# Designing a minibinder for a Polaromonas cyclic nucleotide-binding protein

The target is a cyclic nucleotide-binding domain-containing protein from Polaromonas. Its site is a long, mostly helical surface with flanking loops, which the 89-residue binder covers with two helices. Structures and binding effects here are model predictions, so experiments might show otherwise.

Target sequence: MFFSKSSAPLKDPNQEKAAQLFMTPTALADLSEAEARAVVGFMQLRRVKHGTVLIKEGEVAHTDFMMLILDGEVLVDNEVTSMEDSMVMSIIGPGSLIGEMGLLDAAPRSATCTATSDLAVAVMSREALLKLIQDNPAVGARLMLAISKRLSDRLREANRKIKTLGGLSRALQQELDVAHNGGNLPTPLSPLGY

Starting binder: GLSKKELKKMKKLNIKMGRKVLKAAKKLNKAFKAMVAAIAALDDDSKDDVLAVLDAPKEVARQDNRLMKAIKEFKISIREIRKQLKESQ

This is the structural model for those sequences.
């Protein structure tokens, strides 16, 4: 006997809010309303106290979930890859999705996320993802495609970091050339192509 | 100050670390293209097919982690070389 998920509106107002927020550009804009409701049906709604560290950079254990922010603010600290010696911090709020790479069973978390207010969040575990795929493979595939498109944003971010690092490397190569050759020879092309 | 031999080693290391980052970025791009192609070709009526394709996003995540590690090592390398160069002057 096969059971399929209903596409009817969710009865819990917080679950309906989650479905609407899930369709925002900061989350997974490509999901239909029915698909978003189906996904939310596999999530758990939770409250988080101010100051809680939701995701810790480099952490490997307990990293197999993602969260949608329903209410409140989260500080994202990407200090490991900052090129300026200062922390690069951003504040994100309702409709933002965090931890989606961990849901894919990715290795260590790439940024630290800390609650800067009391939060309401919707949490999807990897176990819930596998259940969704088994119960509704069409919605599962749509969810995976939507997450994959967010990975495109991470590629763009990585390219920007490489470009910045390449600039620093080229400047260093020029300094080394000056010290080595008395400053008269042209610098070889950087390995990053500039 | 640093000898010409030491400066040459530093120039070579800087180039080597940059090439390592570019190689990791190429692998990540390849994994991403493969993932997009696999998901786009998916028969979404089959739960077994959807479950099997989940390995492609895992590979993208693995390659992203390797790139971030290479970037960190390159940043550290640049910092260490600049420190040694400044101390020699």

Each round makes substitutions in the baseline, the best binder so far.

## Along the binder's two helices

Round 1 is L67→Q + K72→F + K75→V, at residues resting on target I162, V80 and L165, respectively. With these, the binder is predicted to grip far worse. No reliable pose emerges, so any explanation is tentative, but polar glutamine may suit I162 poorly.

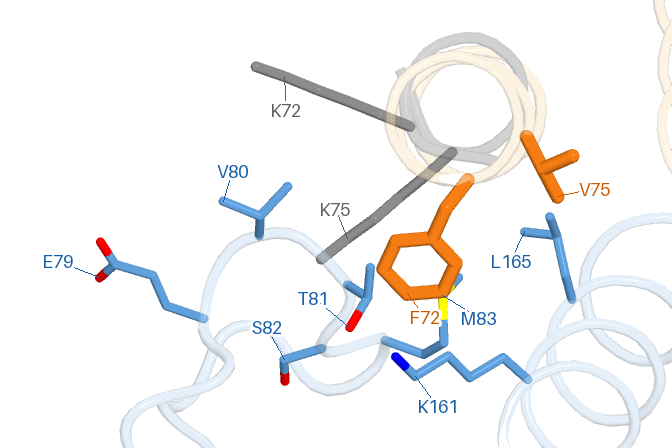
K75→V and K72→F overlaid on the earlier pose near target V80, M83 and L165, with old side chains gray, new ones orange and target residues blue. These views use one predicted model apiece and draw its polar contacts as dashes; the discussion ignores those that don't recur across predictions.

Round 2 is V21→E + L51→F + L54→N + N65→E, where the originals touch target I162, I133, M144 and A107. Incorporating them is expected to reduce affinity sharply. The pose is again uncertain; putting polar groups against nonpolar partners is a plausible cause.

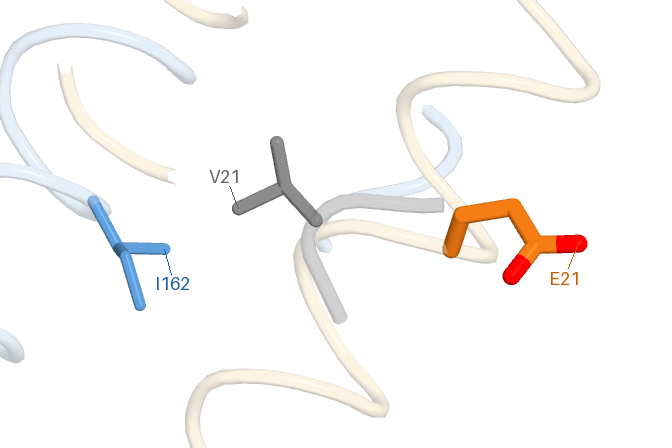
V21→E overlaid on the earlier pose beside target I162.

Round 3, G1→H, alters a terminal residue with no lasting target contact. Introducing it keeps predicted affinity about level. Histidine finds no partner either, so the starting binder remains the baseline.

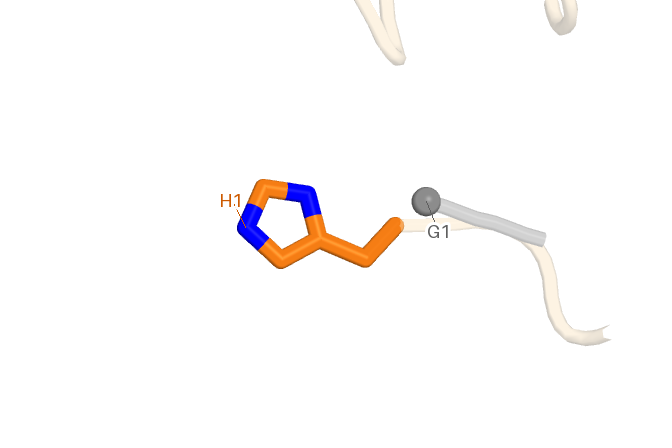
G1→H, with no target residue near enough to draw.

## The central helix face and neighboring loops

Round 4 is F32→H + D55→N + N65→R + K72→Q. Binder F32 lies against target L151, S152 and L155, N65 meets A107, K72 meets V80, and D55 has no steady partner. This variant's modelled affinity is higher, and it becomes the baseline.

Binder H32 hydrogen-bonds to target S152 while still touching L155. Binder R65 adds a salt bridge to target D105, a hydrogen bond to the P108 backbone and contact with M101. N55 stays free and Q72 makes only glancing contact. Better polar pairing may explain the gain, though no substitution is isolated.

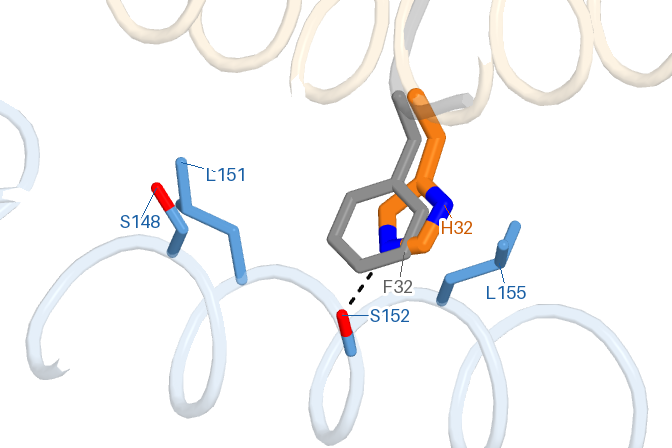
F32→H beside target L151, S152 and L155.

Round 5, D45→M, changes a binder loop residue that only grazes target P137. If we introduce it, the prediction is looser binding. Methionine reaches target A138 and A141, but binder D44 loses its backbone hydrogen bond to A138 and binder L42 leaves A141. The new packing seems to unsettle the loop.

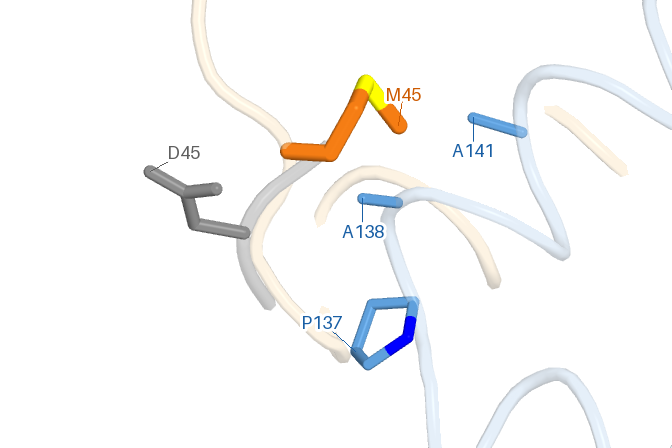
D45→M near target P137, A138 and A141.

Round 6 is K58→A + A61→H + K75→Y. Binder K58 contacts target D105, A61 contacts M101, and K75 contacts M83 and L165. From what the model says, the set likely enhances binding, and it is carried forward.

Binder A58 settles against target L104, while H61 hydrogen-bonds to D105 and touches M101 and L151. Binder Y75 spreads across the target loop around M83, hydrogen-bonding to its backbone, and reaches L168. Both rings combine packing with polar bonding, which may explain the shared gain.

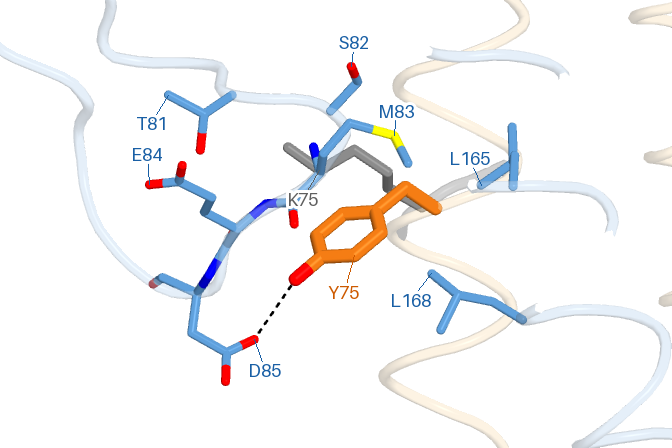
K75→Y among target M83, D85, L165 and L168.

Round 7 is A34→G + L54→Y + R62→K + M68→E. Binder A34 has no steady partner, L54 rests on target I133 and M144, R62 brushes D105, and M68 touches A158. With these, the modelled grip is worse.

Binder Y54 reaches target R126, L129, L130 and the L103 backbone, and E68 forms a salt bridge with target K161. These additions don't explain the decline. Glycine may destabilize the binder's helix, or tyrosine may crowd the interface.

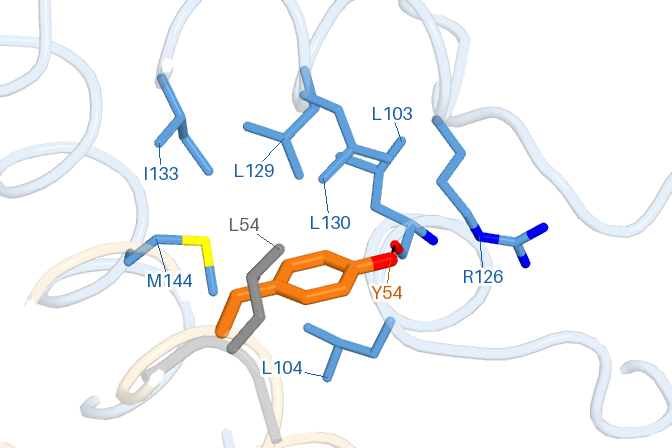
L54→Y among target L103, R126, L130 and M144.

Round 8 is K47→L + V50→T + H61→K + R65→Q. Binder K47 touches target Q134 and P137; V50 covers I133, P137 and A141; H61 meets M101, L151 and D105; and R65 touches A107. Incorporating them is predicted to reduce affinity greatly.

Binder K61 forms a salt bridge with target D105 but gives up L151. Binder T50 keeps only I133, L47 shifts from P137 to I133, and Q65 hardly engages. Thinner nonpolar packing is a likely contributor.

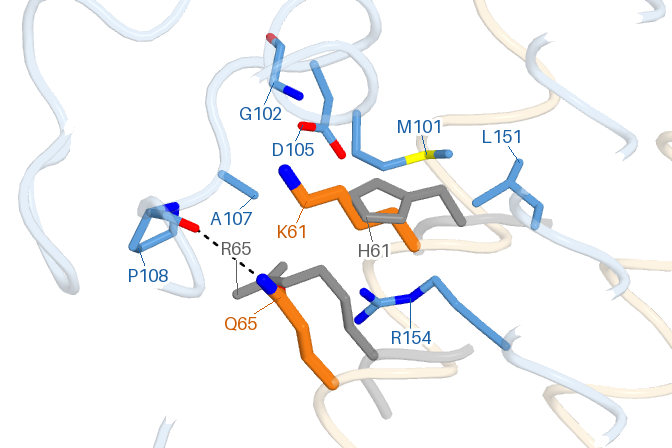
H61→K and R65→Q near target M101, D105, A107 and L151.

## The L104 patch and the ends of the site

Round 9 is L7→M + L42→M + P57→K + R79→A. Binder L7 touches target A179 and H180, L42 skims A141, P57 rests on L104, and R79 pairs with D85. Introducing them lowers computed affinity considerably.

The salt bridge goes, M7 loses target H180, and M42 gains L145. Binder K57 extends to target M144, I147 and S148, hydrogen-bonding to the last. A charge in these largely nonpolar surroundings may be costly.

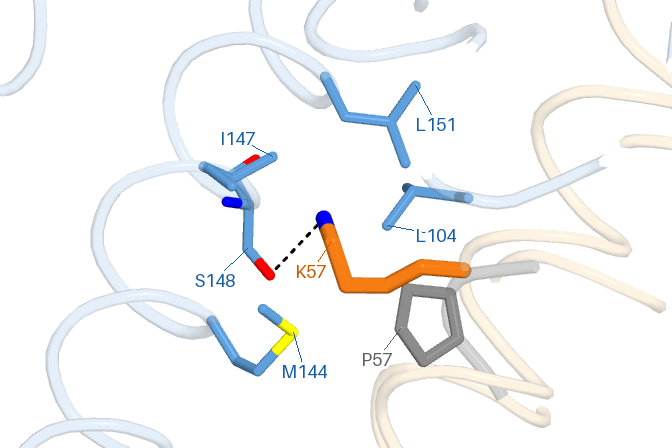
P57→K among target L104, M144, I147 and S148.

Round 10 is N14→Y + A25→I + A58→M. Binder N14 hydrogen-bonds to target S169 and Q173, A25 grazes I162, and A58 touches L104. The variant's predicted affinity is lower.

Binder M58 retains target L104, while Y14 and I25 engage the target's tail at L185 and L192, respectively. Y14 keeps just part of asparagine's bonding, and binder K4, L7 and M10 lose contacts with the target's long helix. The tail seems a poor trade.

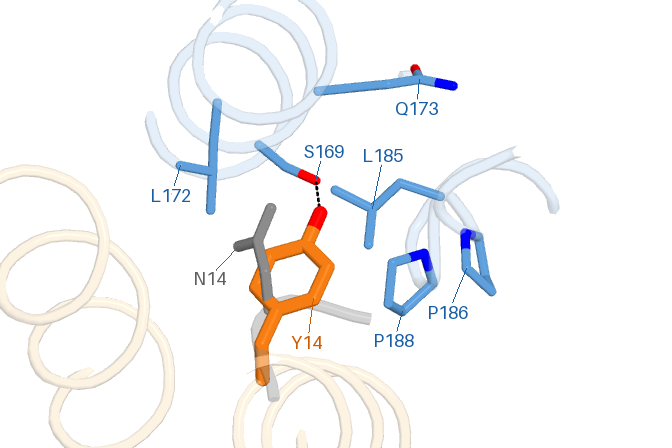
N14→Y near target S169, Q173, L185 and P188.

Round 11 is V21→F + V50→Y + Q72→Y. Binder V21 touches target I162, V50 covers I133, P137 and A141, and Q72 touches V80. If we introduce these, we expect much looser binding.

Binder F21 adds target L165, Y50 keeps its partners, and Y72 moves to T81. However, binder D44 loses its backbone bond and H32 loses packing against target S152, suggesting that the bulky rings hinder close seating.

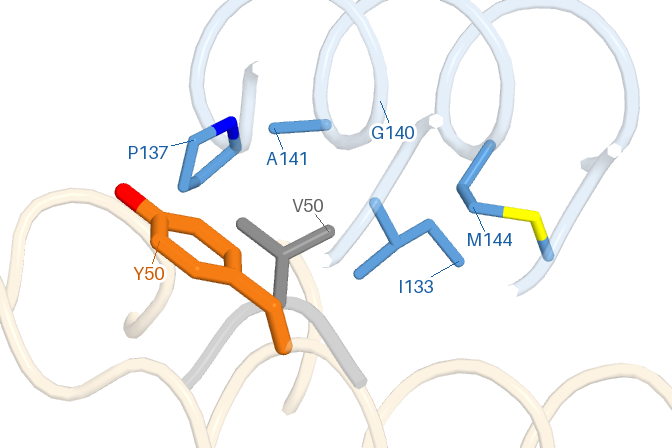
V50→Y against target I133, P137 and A141.

Round 12, R79→Q, replaces the salt-bridge partner of target D85. According to the model, it likely has little effect on binding. Glutamine makes no steady contact, so the bridge appears dispensable. The round 6 design remains the baseline.

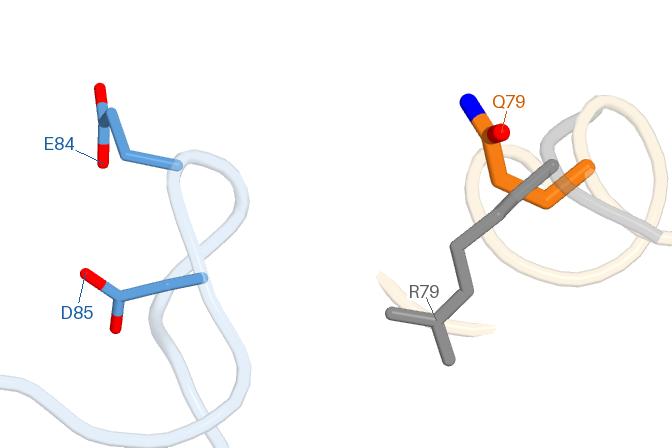
R79→Q near target E84 and D85.

Round 13, P57→A, changes a helical residue lying against target L104. With it, the binder is predicted to grip better, giving a new baseline.

Alanine keeps that contact, while binder M35 gains target L151, and binder I39 and L42 gain L145. Proline lacks a backbone NH for helical hydrogen bonding, so alanine may regularize the helix without the bulk and charge of round 9's lysine.

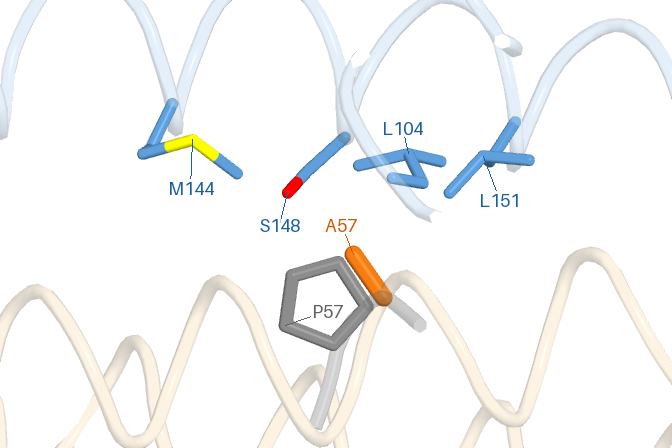
P57→A beside target L104, M144 and L151.

## The R154 to H180 stretch

Round 14 is D64→L + R65→Q + F74→H + Y75→E. Binder D64 forms a salt bridge with target R154, R65 touches A107, F74 meets L165 and S169, and Y75 engages M83, L165 and L168. Incorporating them is not expected to alter affinity appreciably.

Binder L64 lies against target R154, Q65 hydrogen-bonds to the P108 backbone, H74 keeps L165, and E75 makes little contact. Gains may offset losses, but the contacts don't settle this.

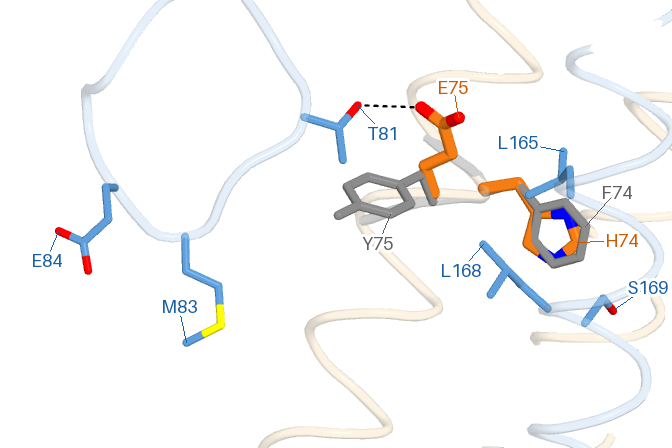
Y75→E and F74→H near target M83, L165 and S169.

Round 15 is R62→K + Q72→L + F74→L. Binder R62 brushes target D105, Q72 skims V80 and T81, and F74 meets L165 and S169. Introducing them keeps modelled affinity about the same. K62 and L72 remain peripheral, and L74 still covers target L165, which may be enough.

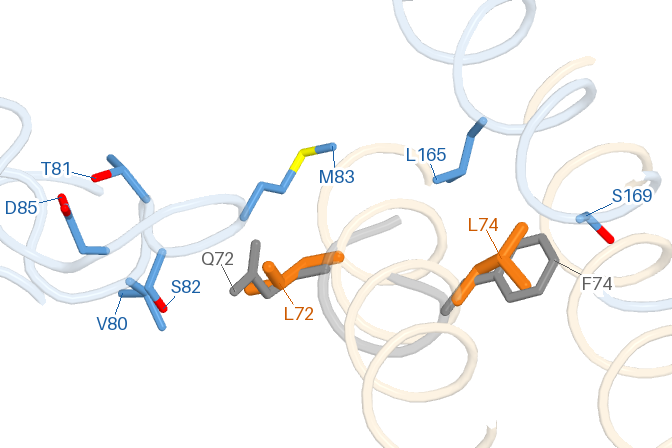
Q72→L and F74→L near target V80, L165 and S169.

Round 16, L7→Q, changes a residue touching target A179 and H180. The variant's predicted affinity is essentially unchanged. Glutamine retains H180, suggesting that this edge tolerates polarity.

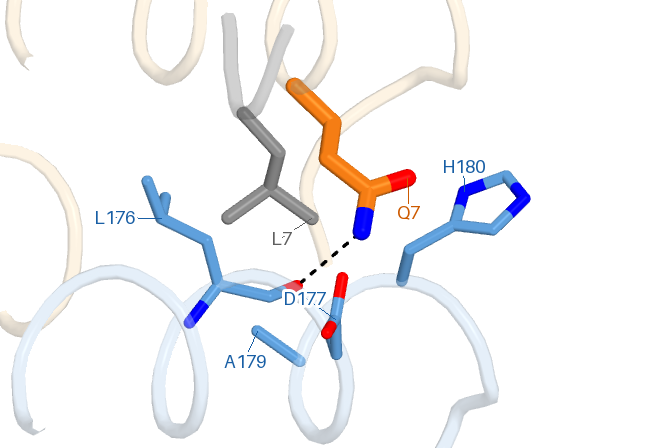
L7→Q beside target A179 and H180.

## The full interface

The best design comes from round 13 and carries F32→H + D55→N + P57→A + K58→A + A61→H + N65→R + K72→Q + K75→Y. It has a confidently modelled interface and is predicted to bind far better than the start.

Final binder: GLSKKELKKMKKLNIKMGRKVLKAAKKLNKAHKAMVAAIAALDDDSKDDVLAVLNAAAEVHRQDRRLMKAIQEFYISIREIRKQLKESQ

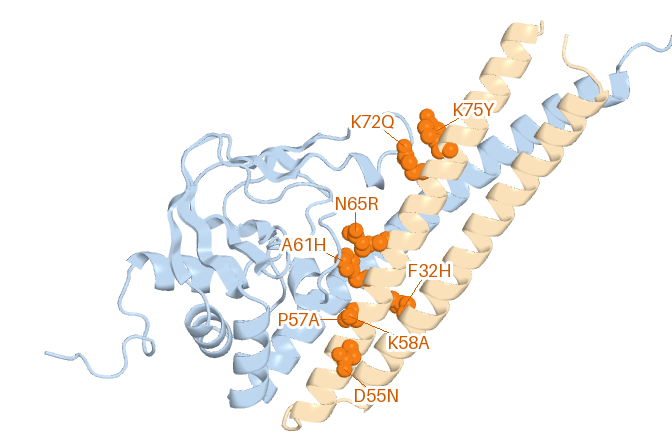
The final complex, with the target pale blue, the binder pale orange and side chains that differ from the start as orange spheres.

The predictions favor a nonpolar core: binder V50, L51 and L54 over target I133 and M144, L67 and I71 against I162, and I78, I81 and L85 along L168 to L176. Facing target L104, they favor a small, helix-friendly residue at binder position 57, the only gain traced to one substitution.

Around that core, the favored designs have matched hydrogen bonds: binder N14 to target S169 and Q173, H32 to S152, H61 to D105, and the D44 backbone to A138. Binder R65 and Y75 arrive in improved sets but can be replaced in combination, and positions 1, 7, 62, 74 and 79 also tolerate some change.

The predictions disfavor methionine at binder position 45 and, on evidence from combined substitutions, added polarity or large rings at the nonpolar positions 21, 50 and 54. Extra contacts appear to help little when they displace existing ones.